The nanobody covered a face of the cyclic diguanosine monophosphate-binding protein from Alteromonadales that consisted mostly of β-strands, with acidic side chains scattered among polar and hydrophobic ones. All structures and binding effects here were computed rather than measured, and may be mistaken.

Target sequence: MQERRQFTRIIYRTPATLNYQGVDYSAELLDLSLKGALIKKPSNWPAACDLDISATLSFQLSSSDIEIEMLVALAHVENSQLGLRCEQIEIDSVTHLKRLIELNMGDEEELYRELEHLSGLAD

Starting nanobody: QVQLVESGGALVQPGGSLRLSCAASGFTFSRYRMRWYRQAPGKEREWVAGISKSGFIKSYEDSVEGRFTISRDDARNTVYLQMNSLKPEDTAVYYCAAVPPPYTDPGDFYWGQGTQVTVSS

Backbone model:
């Protein structure tokens, strides 16, 4: 009953950078959606951190000059992973990110159903 | 050759305002994220603000949020930092930095020479 998926997540593994409170952390993106991301916790991540603090996540699409940039907030911290909630997507990144999700889902109808669900939830 | 030139630093009283400029040349400005950093004497250089390639995403260090505004003008290859409600602790040399795509580490950033901001009575 409560197992409703709000947004499609895709597995996309690539090096990423998280700028959190002015420090650039090298991380690894693990999965991605229009509403958030999961990254591997950086090795030098601070022992104490604040949730809901804004940060900037960036990563390069494979074999290209295209860099995706997102304003995120730290949503949860696990032993080996950080969960990030997307707050804003860089305008040039939106088209690339949507295309990346479409290609990894393999079916435009599934993406359209996810987008209809999102519009029905109203931000 | 890449060049970043900061200007606008001055001596100002607490509560005052300054606008810093950073003029860029030698690279495709619209492809670069831009940031401001500052360094007080005897301290490490610290991040102040960042702005995305399009200018849509802006981010700030906690102590300056609400007082400082970063902006960019791609037609003039210039990034700005509007500093309002200045405090003595804002005294520092301010540096602009250009973040090359793809970002790998801060050693790859382009840096300006800095402009001095002094806030004192």
């Amino acid at each position: 009953m409560q197992e409703r998926r709000q947004f499609t997540r895709i597995i996309y593994r690539t090096p990423a950078t998280l700028n959190y409170q002015g420090v650039d952390y090298s991380a690894e993106l693990l999965d991605l959606s229009l509403k958030g991301a999961l990254i591997k916790k950086p090795s030098n991540w601070p022992a104490a951190c604040d949730l809901d603090i804004s940060a900037t996540l960036s990563f390069q699409l494979s074999s290209s000059d295209i860099e995706i940039e997102m304003l995120v907030a730290l949503a949860h911290v696990e032993n080996s992973q950080l969960g990030l909630r997307c707050e804003q997507i860089e305008i040039d990144s939106v088209t690339h990110l949507k295309r990346l999700i479409e290609l990894n889902m393999g079916d435009e109808e599934e993406l359209y159903r996810e987008l209809e669900h999102l519009s029905g939830l109203a931000d | 050759q890449v060049q970043l030139v900061e200007s606008g630093g001055a001596l100002v009283q607490p509560g005052g305002s300054l606008r810093l400029s950073c003029a860029a040349s030698g690279f495709t400005f619209s492809r670069y994220r831009m940031r401001w950093y500052r360094q007080a004497p005897g301290k490490e250089r610290e991040w102040v603000a960042g702005i995305s390639k399009s200018g849509f995403i802006k981010s700030y260090e906690d102590s300056v949020e609400g007082r400082f505004t970063i902006s960019r003008d791609d037609a003039r290859n210039t990034v700005y930092l509007q500093m309002n409600s200045l405090k003595p602790e804002d005294t520092a040399v301010y540096y602009c930095a250009a973040v090359p795509p793809p970002y790998t580490d801060p050693g790859d950033f382009y840096w300006g020479q800095g402009t001095q901001v002094t806030v004192s009575s």

Numbering runs sequentially along each chain, without an antibody scheme. In the starting model, the binder's CDR1 formed salt bridges with target D24 and E67, its CDR2 sat around target E90, and its CDR3 reached target T17, D24 and Q60.

Step 1 was R33Y+R35A+K53V, and all told, this variant was predicted to bind far more weakly. In CDR1, R33 had paired with target E67 and R35 with target D24, while K53 in CDR2 had hydrogen-bonded to the E67 backbone. No reliable pose emerged, plausibly because three positive charges had been removed opposite an acidic surface. The starting design remained the current lead.

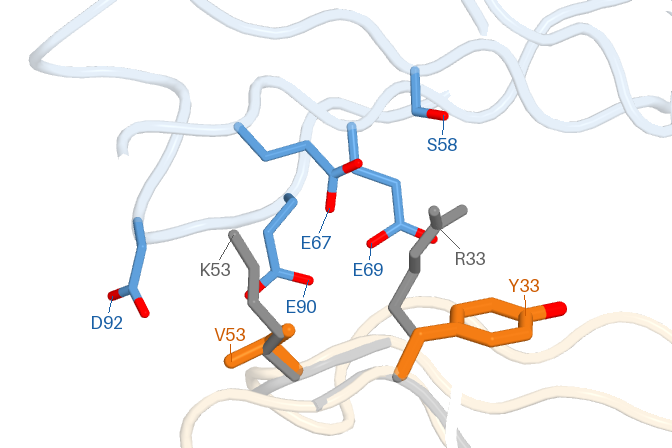
R33Y and K53V near target E67, E69 and E90, with old side chains in gray, new ones in orange and target residues in blue. These views use one predicted model apiece and draw its polar contacts as dashes; only those that persist from model to model count as bonds in the text.

Step 2, F56Y+P101I+P102S, was classed as neutral for predicted affinity. Tyrosine at CDR2 position 56 lay against target Q88 and I91 just as phenylalanine had. In CDR3, I101 picked up target Q60 and D65, while S102 gave up the proline's contact with Q60. Gain and loss may have cancelled, and nothing was carried forward.

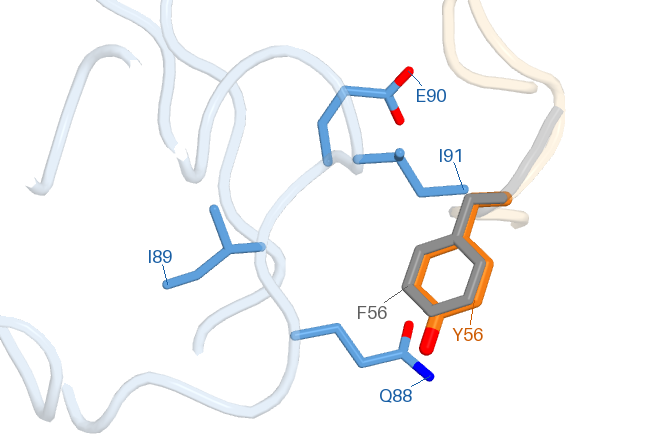
F56Y beside target Q88, E90 and I91.

With K53R+S54N+F56V in step 3, the binder was expected to hold the target much less strongly. These CDR2 positions had supplied hydrogen bonds to the target's E67 backbone and to E90, plus a ring against Q88 and I91. The variant could not be placed confidently, so retaining the charge at position 53 was apparently not enough.

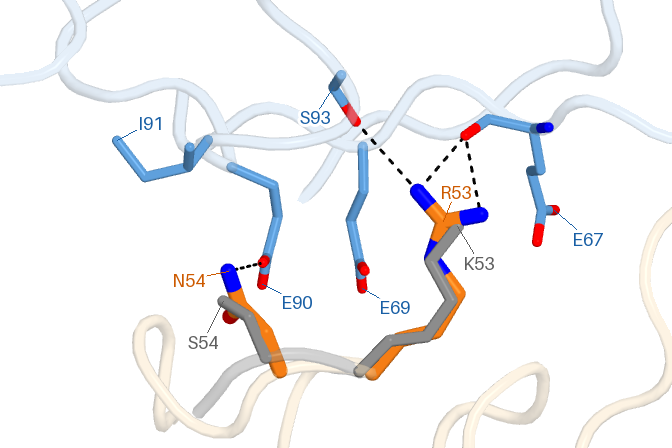
K53R and S54N near target E67, E69 and E90.

Step 4 tried K53D+S54P+Y103W, and overall the modelled binding was far weaker. In CDR3, Y103 had rested on target T17 and hydrogen-bonded to D24. There was no trustworthy new pose, but aspartate could have been repelled by target E67, and proline lacked both the hydroxyl and the backbone NH that S54 could offer target E90.

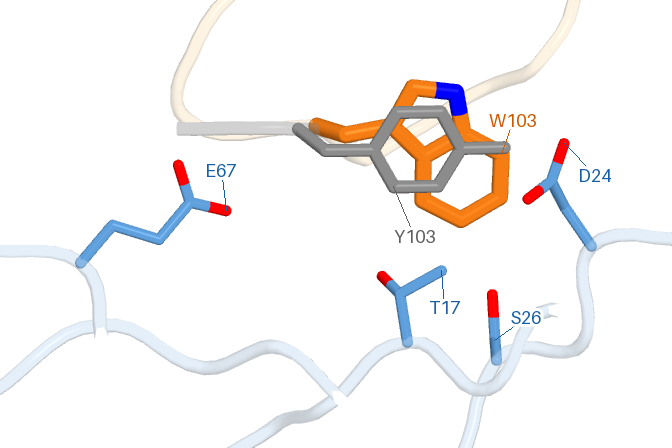
Y103W near target T17, D24 and S26.

Step 5, R33H+S52R+P106H, was predicted to be strongly affinity-reducing. R33 had bridged to target E67, S52 in CDR2 had hydrogen-bonded to target E90, and P106 in CDR3 had no stable partner. With the new pose uncertain, I could only suspect that histidine was too short and weakly charged, or arginine too bulky for the serine's place.

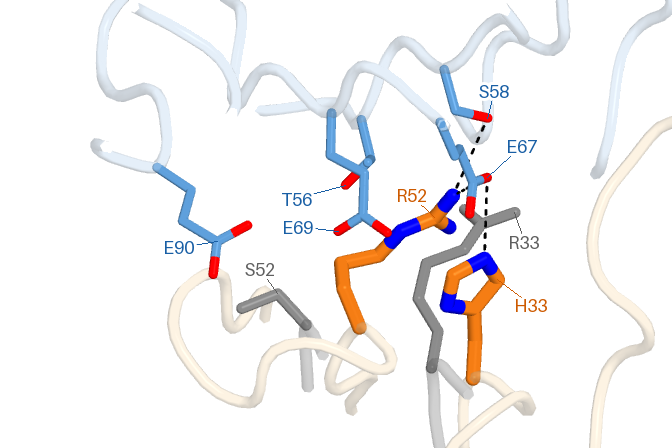
S52R and R33H near target E67, E69 and E90.

Given F56Y+P101I+D105G in step 6, the binder was expected to bind more strongly, and it became the current lead. Y56 kept target Q88 but lost I91, and I101 settled against target E67, which proline had only grazed. Binder I57 added target E69, while K53 lost its bond to the E67 backbone. Position 105 in CDR3 made no lasting contact either way. Removing its negative charge may have helped, though this variant also differed from step 2 in retaining P102.

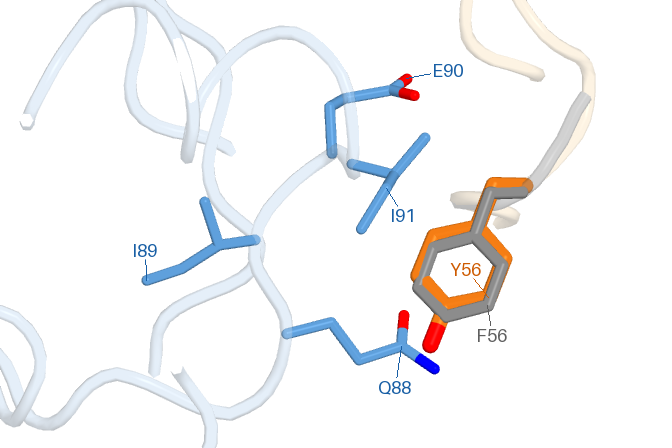
F56Y alongside target Q88, I89, E90 and I91.

Step 7 was R33K+S52G+I101P, and on balance the computed binding was far weaker. R33 had by now bridged both target E67 and E69; lysine hydrogen-bonded to target S58 and touched E69 but made neither salt bridge. G52 lost the hydrogen bond to target E90, P101 scarcely reached E67, and binder Y103 lost its bond to target D24. A new salt bridge from binder K53 to E67 evidently did not compensate.

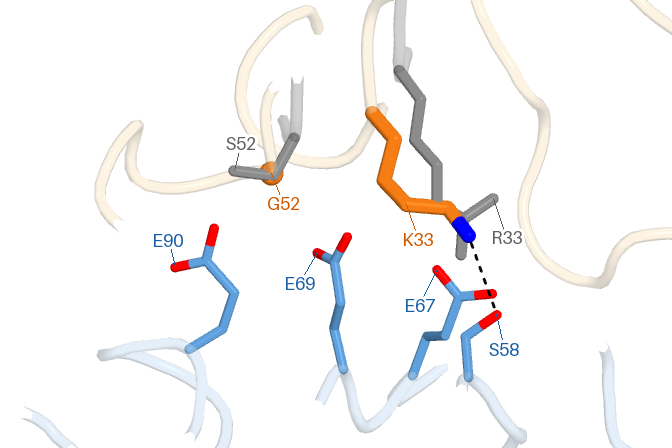
R33K and S52G near target S58, E67, E69 and E90.

Step 8, R31K+R35K+K53Y, came out as a large reduction in predicted affinity. R31 in CDR1 had lacked a steady partner and K53 had only brushed target E90, whereas R35 had paired with target D24. Lysine's shorter reach at position 35 was therefore one suspect, although without a dependable pose the other mutations could not be cleared.

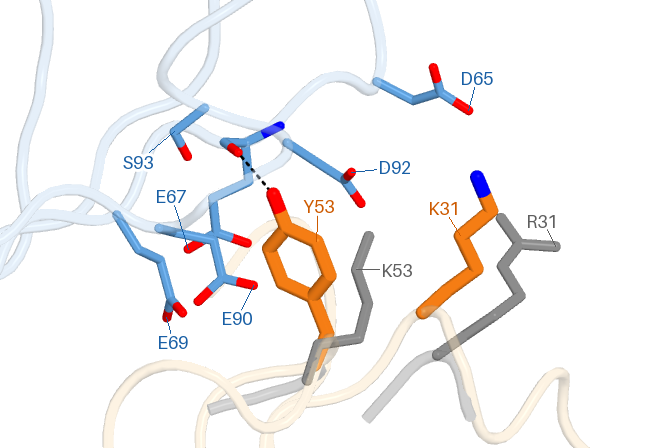
K53Y and R31K near target D65, E67, E90 and D92.

Carrying I57N+Y103G in step 9, the binder was predicted to bind much less strongly. I57 in CDR2 had lain across target E69, M70, L71 and E90, and Y103 had covered target T17 and D24. No convincing complex resulted, probably because two large packing side chains had given way to a polar amide and a glycine.

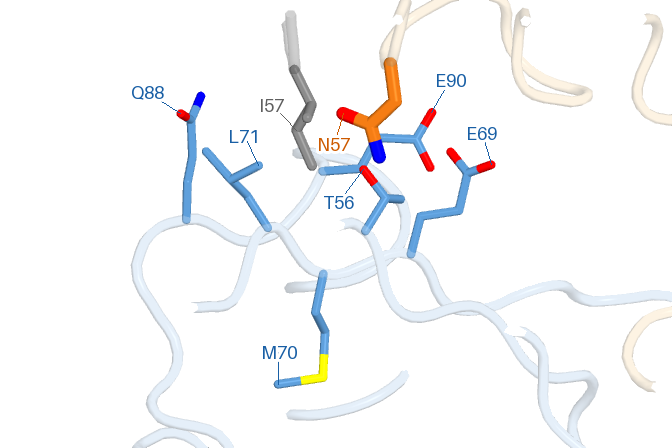
I57N facing target E69, M70, L71 and E90.

Step 10 brought R31S+G107N, and taken together these gave stronger predicted binding, so both were kept. Neither CDR1 position 31 nor CDR3 position 107 held a steady target contact before or after. Binder P102 gained a contact with target D65, but the contacts did not really explain the improvement.

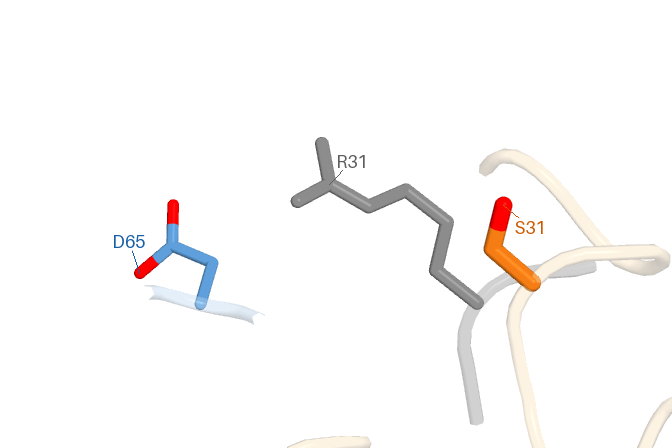
R31S shown with target D65.

Step 11, D108I+F109I, was classed as sharply lowering computed affinity. Of these CDR3 residues, only F109 had even brushed the target, at D24, and neither isoleucine engaged it. Elsewhere, binder R33 lost its salt bridge to target E67, and binder K53 switched to E67 from target E90 and D92. That suggested an indirect effect, perhaps through the shape of CDR3.

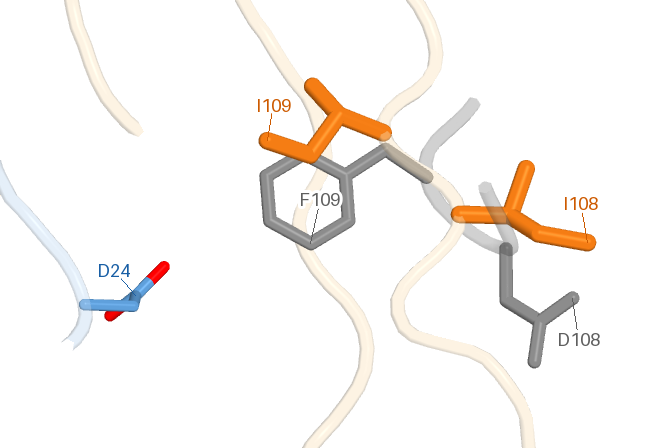
F109I and D108I shown with target D24.

With P100R+P102S in step 12, the binder was expected to bind more tightly, and it took over as the current lead. Neither new CDR3 residue made a stable contact, and P102's packing against target Q60, D65 and E67 disappeared. However, binder R33 gained a hydrogen bond to target S58, framework Y37 gained one to the target's G22 backbone, and K53 left target E90 and D92 for E67. Shedding two prolines may have let the loop resettle, and the added charge may have suited the acidic face.

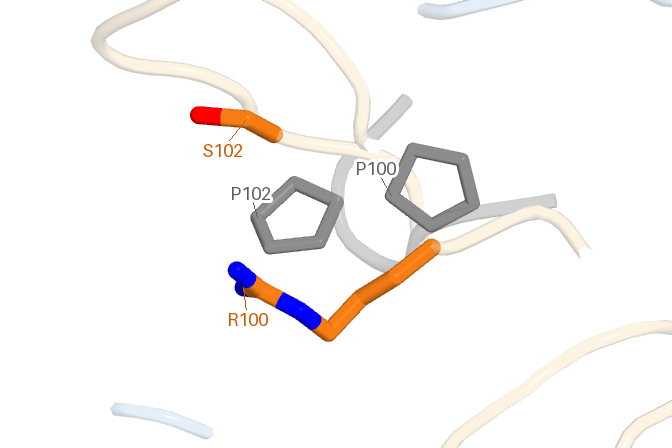
P102S and P100R, with the earlier binder laid onto the new pose and no target residue close enough to draw.

Step 13 was Y56F+I57T+N107G, and all told, predicted binding was far weaker. F56 kept target E90 and I91 and added Q88. T57 retained target L71 and made hydrogen bonds to E90, but no longer covered E69 or M70. G107 lost a faint touch on target D24, and binder R33 lost its bond to target S58. The new polar bonds seemed a poor trade for isoleucine's packing, though the two reversions may also have mattered.

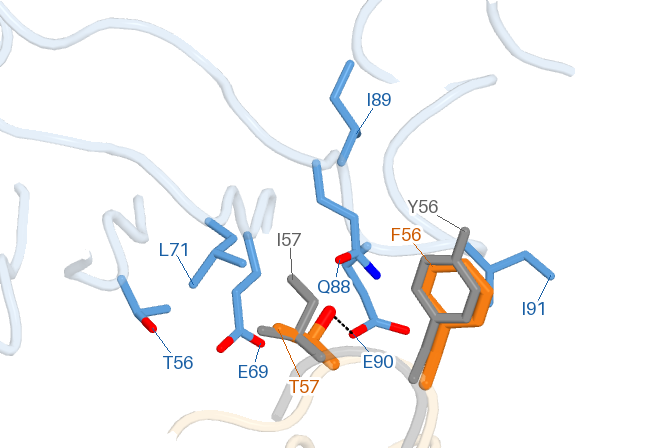
I57T and Y56F near target E69, L71, Q88 and E90.

Step 14, S52G+I57V, was predicted to be affinity-reducing. Glycine again gave up the serine's hydrogen bond to target E90. Valine, one carbon smaller than isoleucine, stayed on target L71 and E90 but lost E69 and M70. Its backbone bond to E90, and a new contact between binder Y103 and target P15, apparently fell short of replacing them.

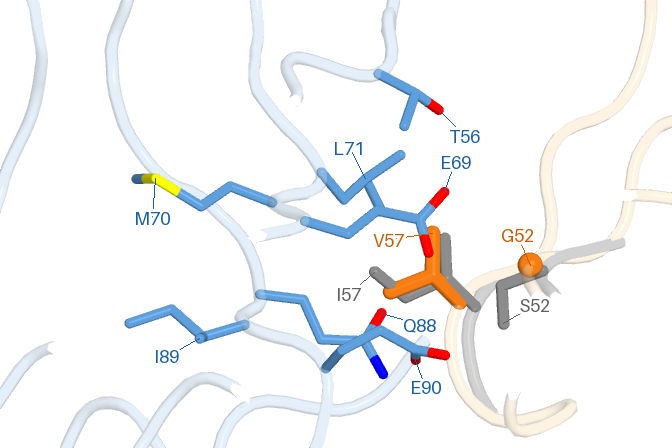
I57V and S52G near target E69, M70, L71 and E90.

After S59V+Y103E in step 15, the binder was expected to bind less strongly. CDR2 position 59 only skimmed the target with either side chain. Y103 had by then nestled among target A16, S58, F59, Q60 and E67, hydrogen-bonding to S58, E67 and the F59 backbone. Glutamate instead touched target P15, A16 and Q60 and bonded to T17, perhaps repelled by E67. Binder Y56 also lost contact with target E90.

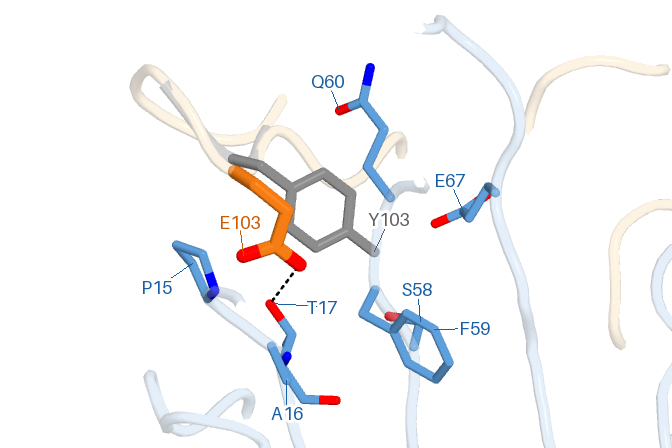
Y103E among target A16, T17, S58, Q60 and E67.

The best design overall came from step 12 and was predicted to bind far more strongly than the start. It carried R31S+F56Y+P100R+P101I+P102S+D105G+G107N, and its interface was modelled with confidence.

Final nanobody: QVQLVESGGALVQPGGSLRLSCAASGFTFSSYRMRWYRQAPGKEREWVAGISKSGYIKSYEDSVEGRFTISRDDARNTVYLQMNSLKPEDTAVYYCAAVRISYTGPNDFYWGQGTQVTVSS

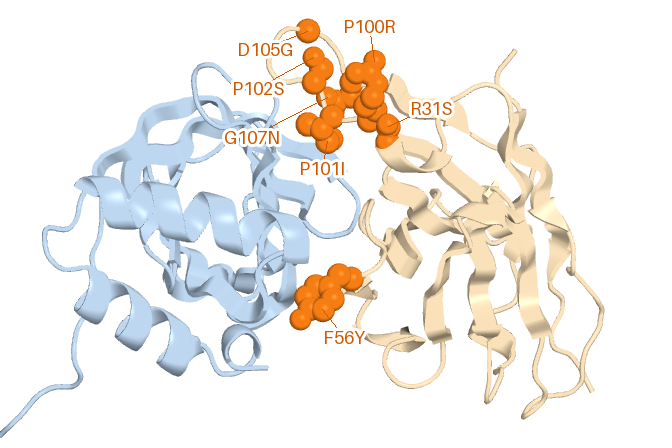
The final complex, with the target in pale blue, the binder in pale orange and side chains that differ from the start as orange spheres.

Against this target, the predictions favored positive side chains facing the acids: binder R33 on target E67 and E69, R35 on D24, and K53 on E67. They also favored small hydroxyls at binder S52 and S54 for target E90, an aromatic ring at binder position 56 beside target I91, and isoleucine at binder position 57 over target M70 and L71. Binder Y103 combined packing and hydrogen bonding along target S58 to Q60, while framework Y37 and W47 held the target loop around G22.

Variants that replaced either salt-bridging arginine, even with lysine, or altered binder S52, K53, S54, I57, Y103 or the D108 and F109 pair all lost predicted affinity, though the mutations always came in groups and none could be blamed alone. The predictions favored leaving those residues in place and tuning the nearby CDR3 positions, where the improved designs had fewer prolines and less negative charge.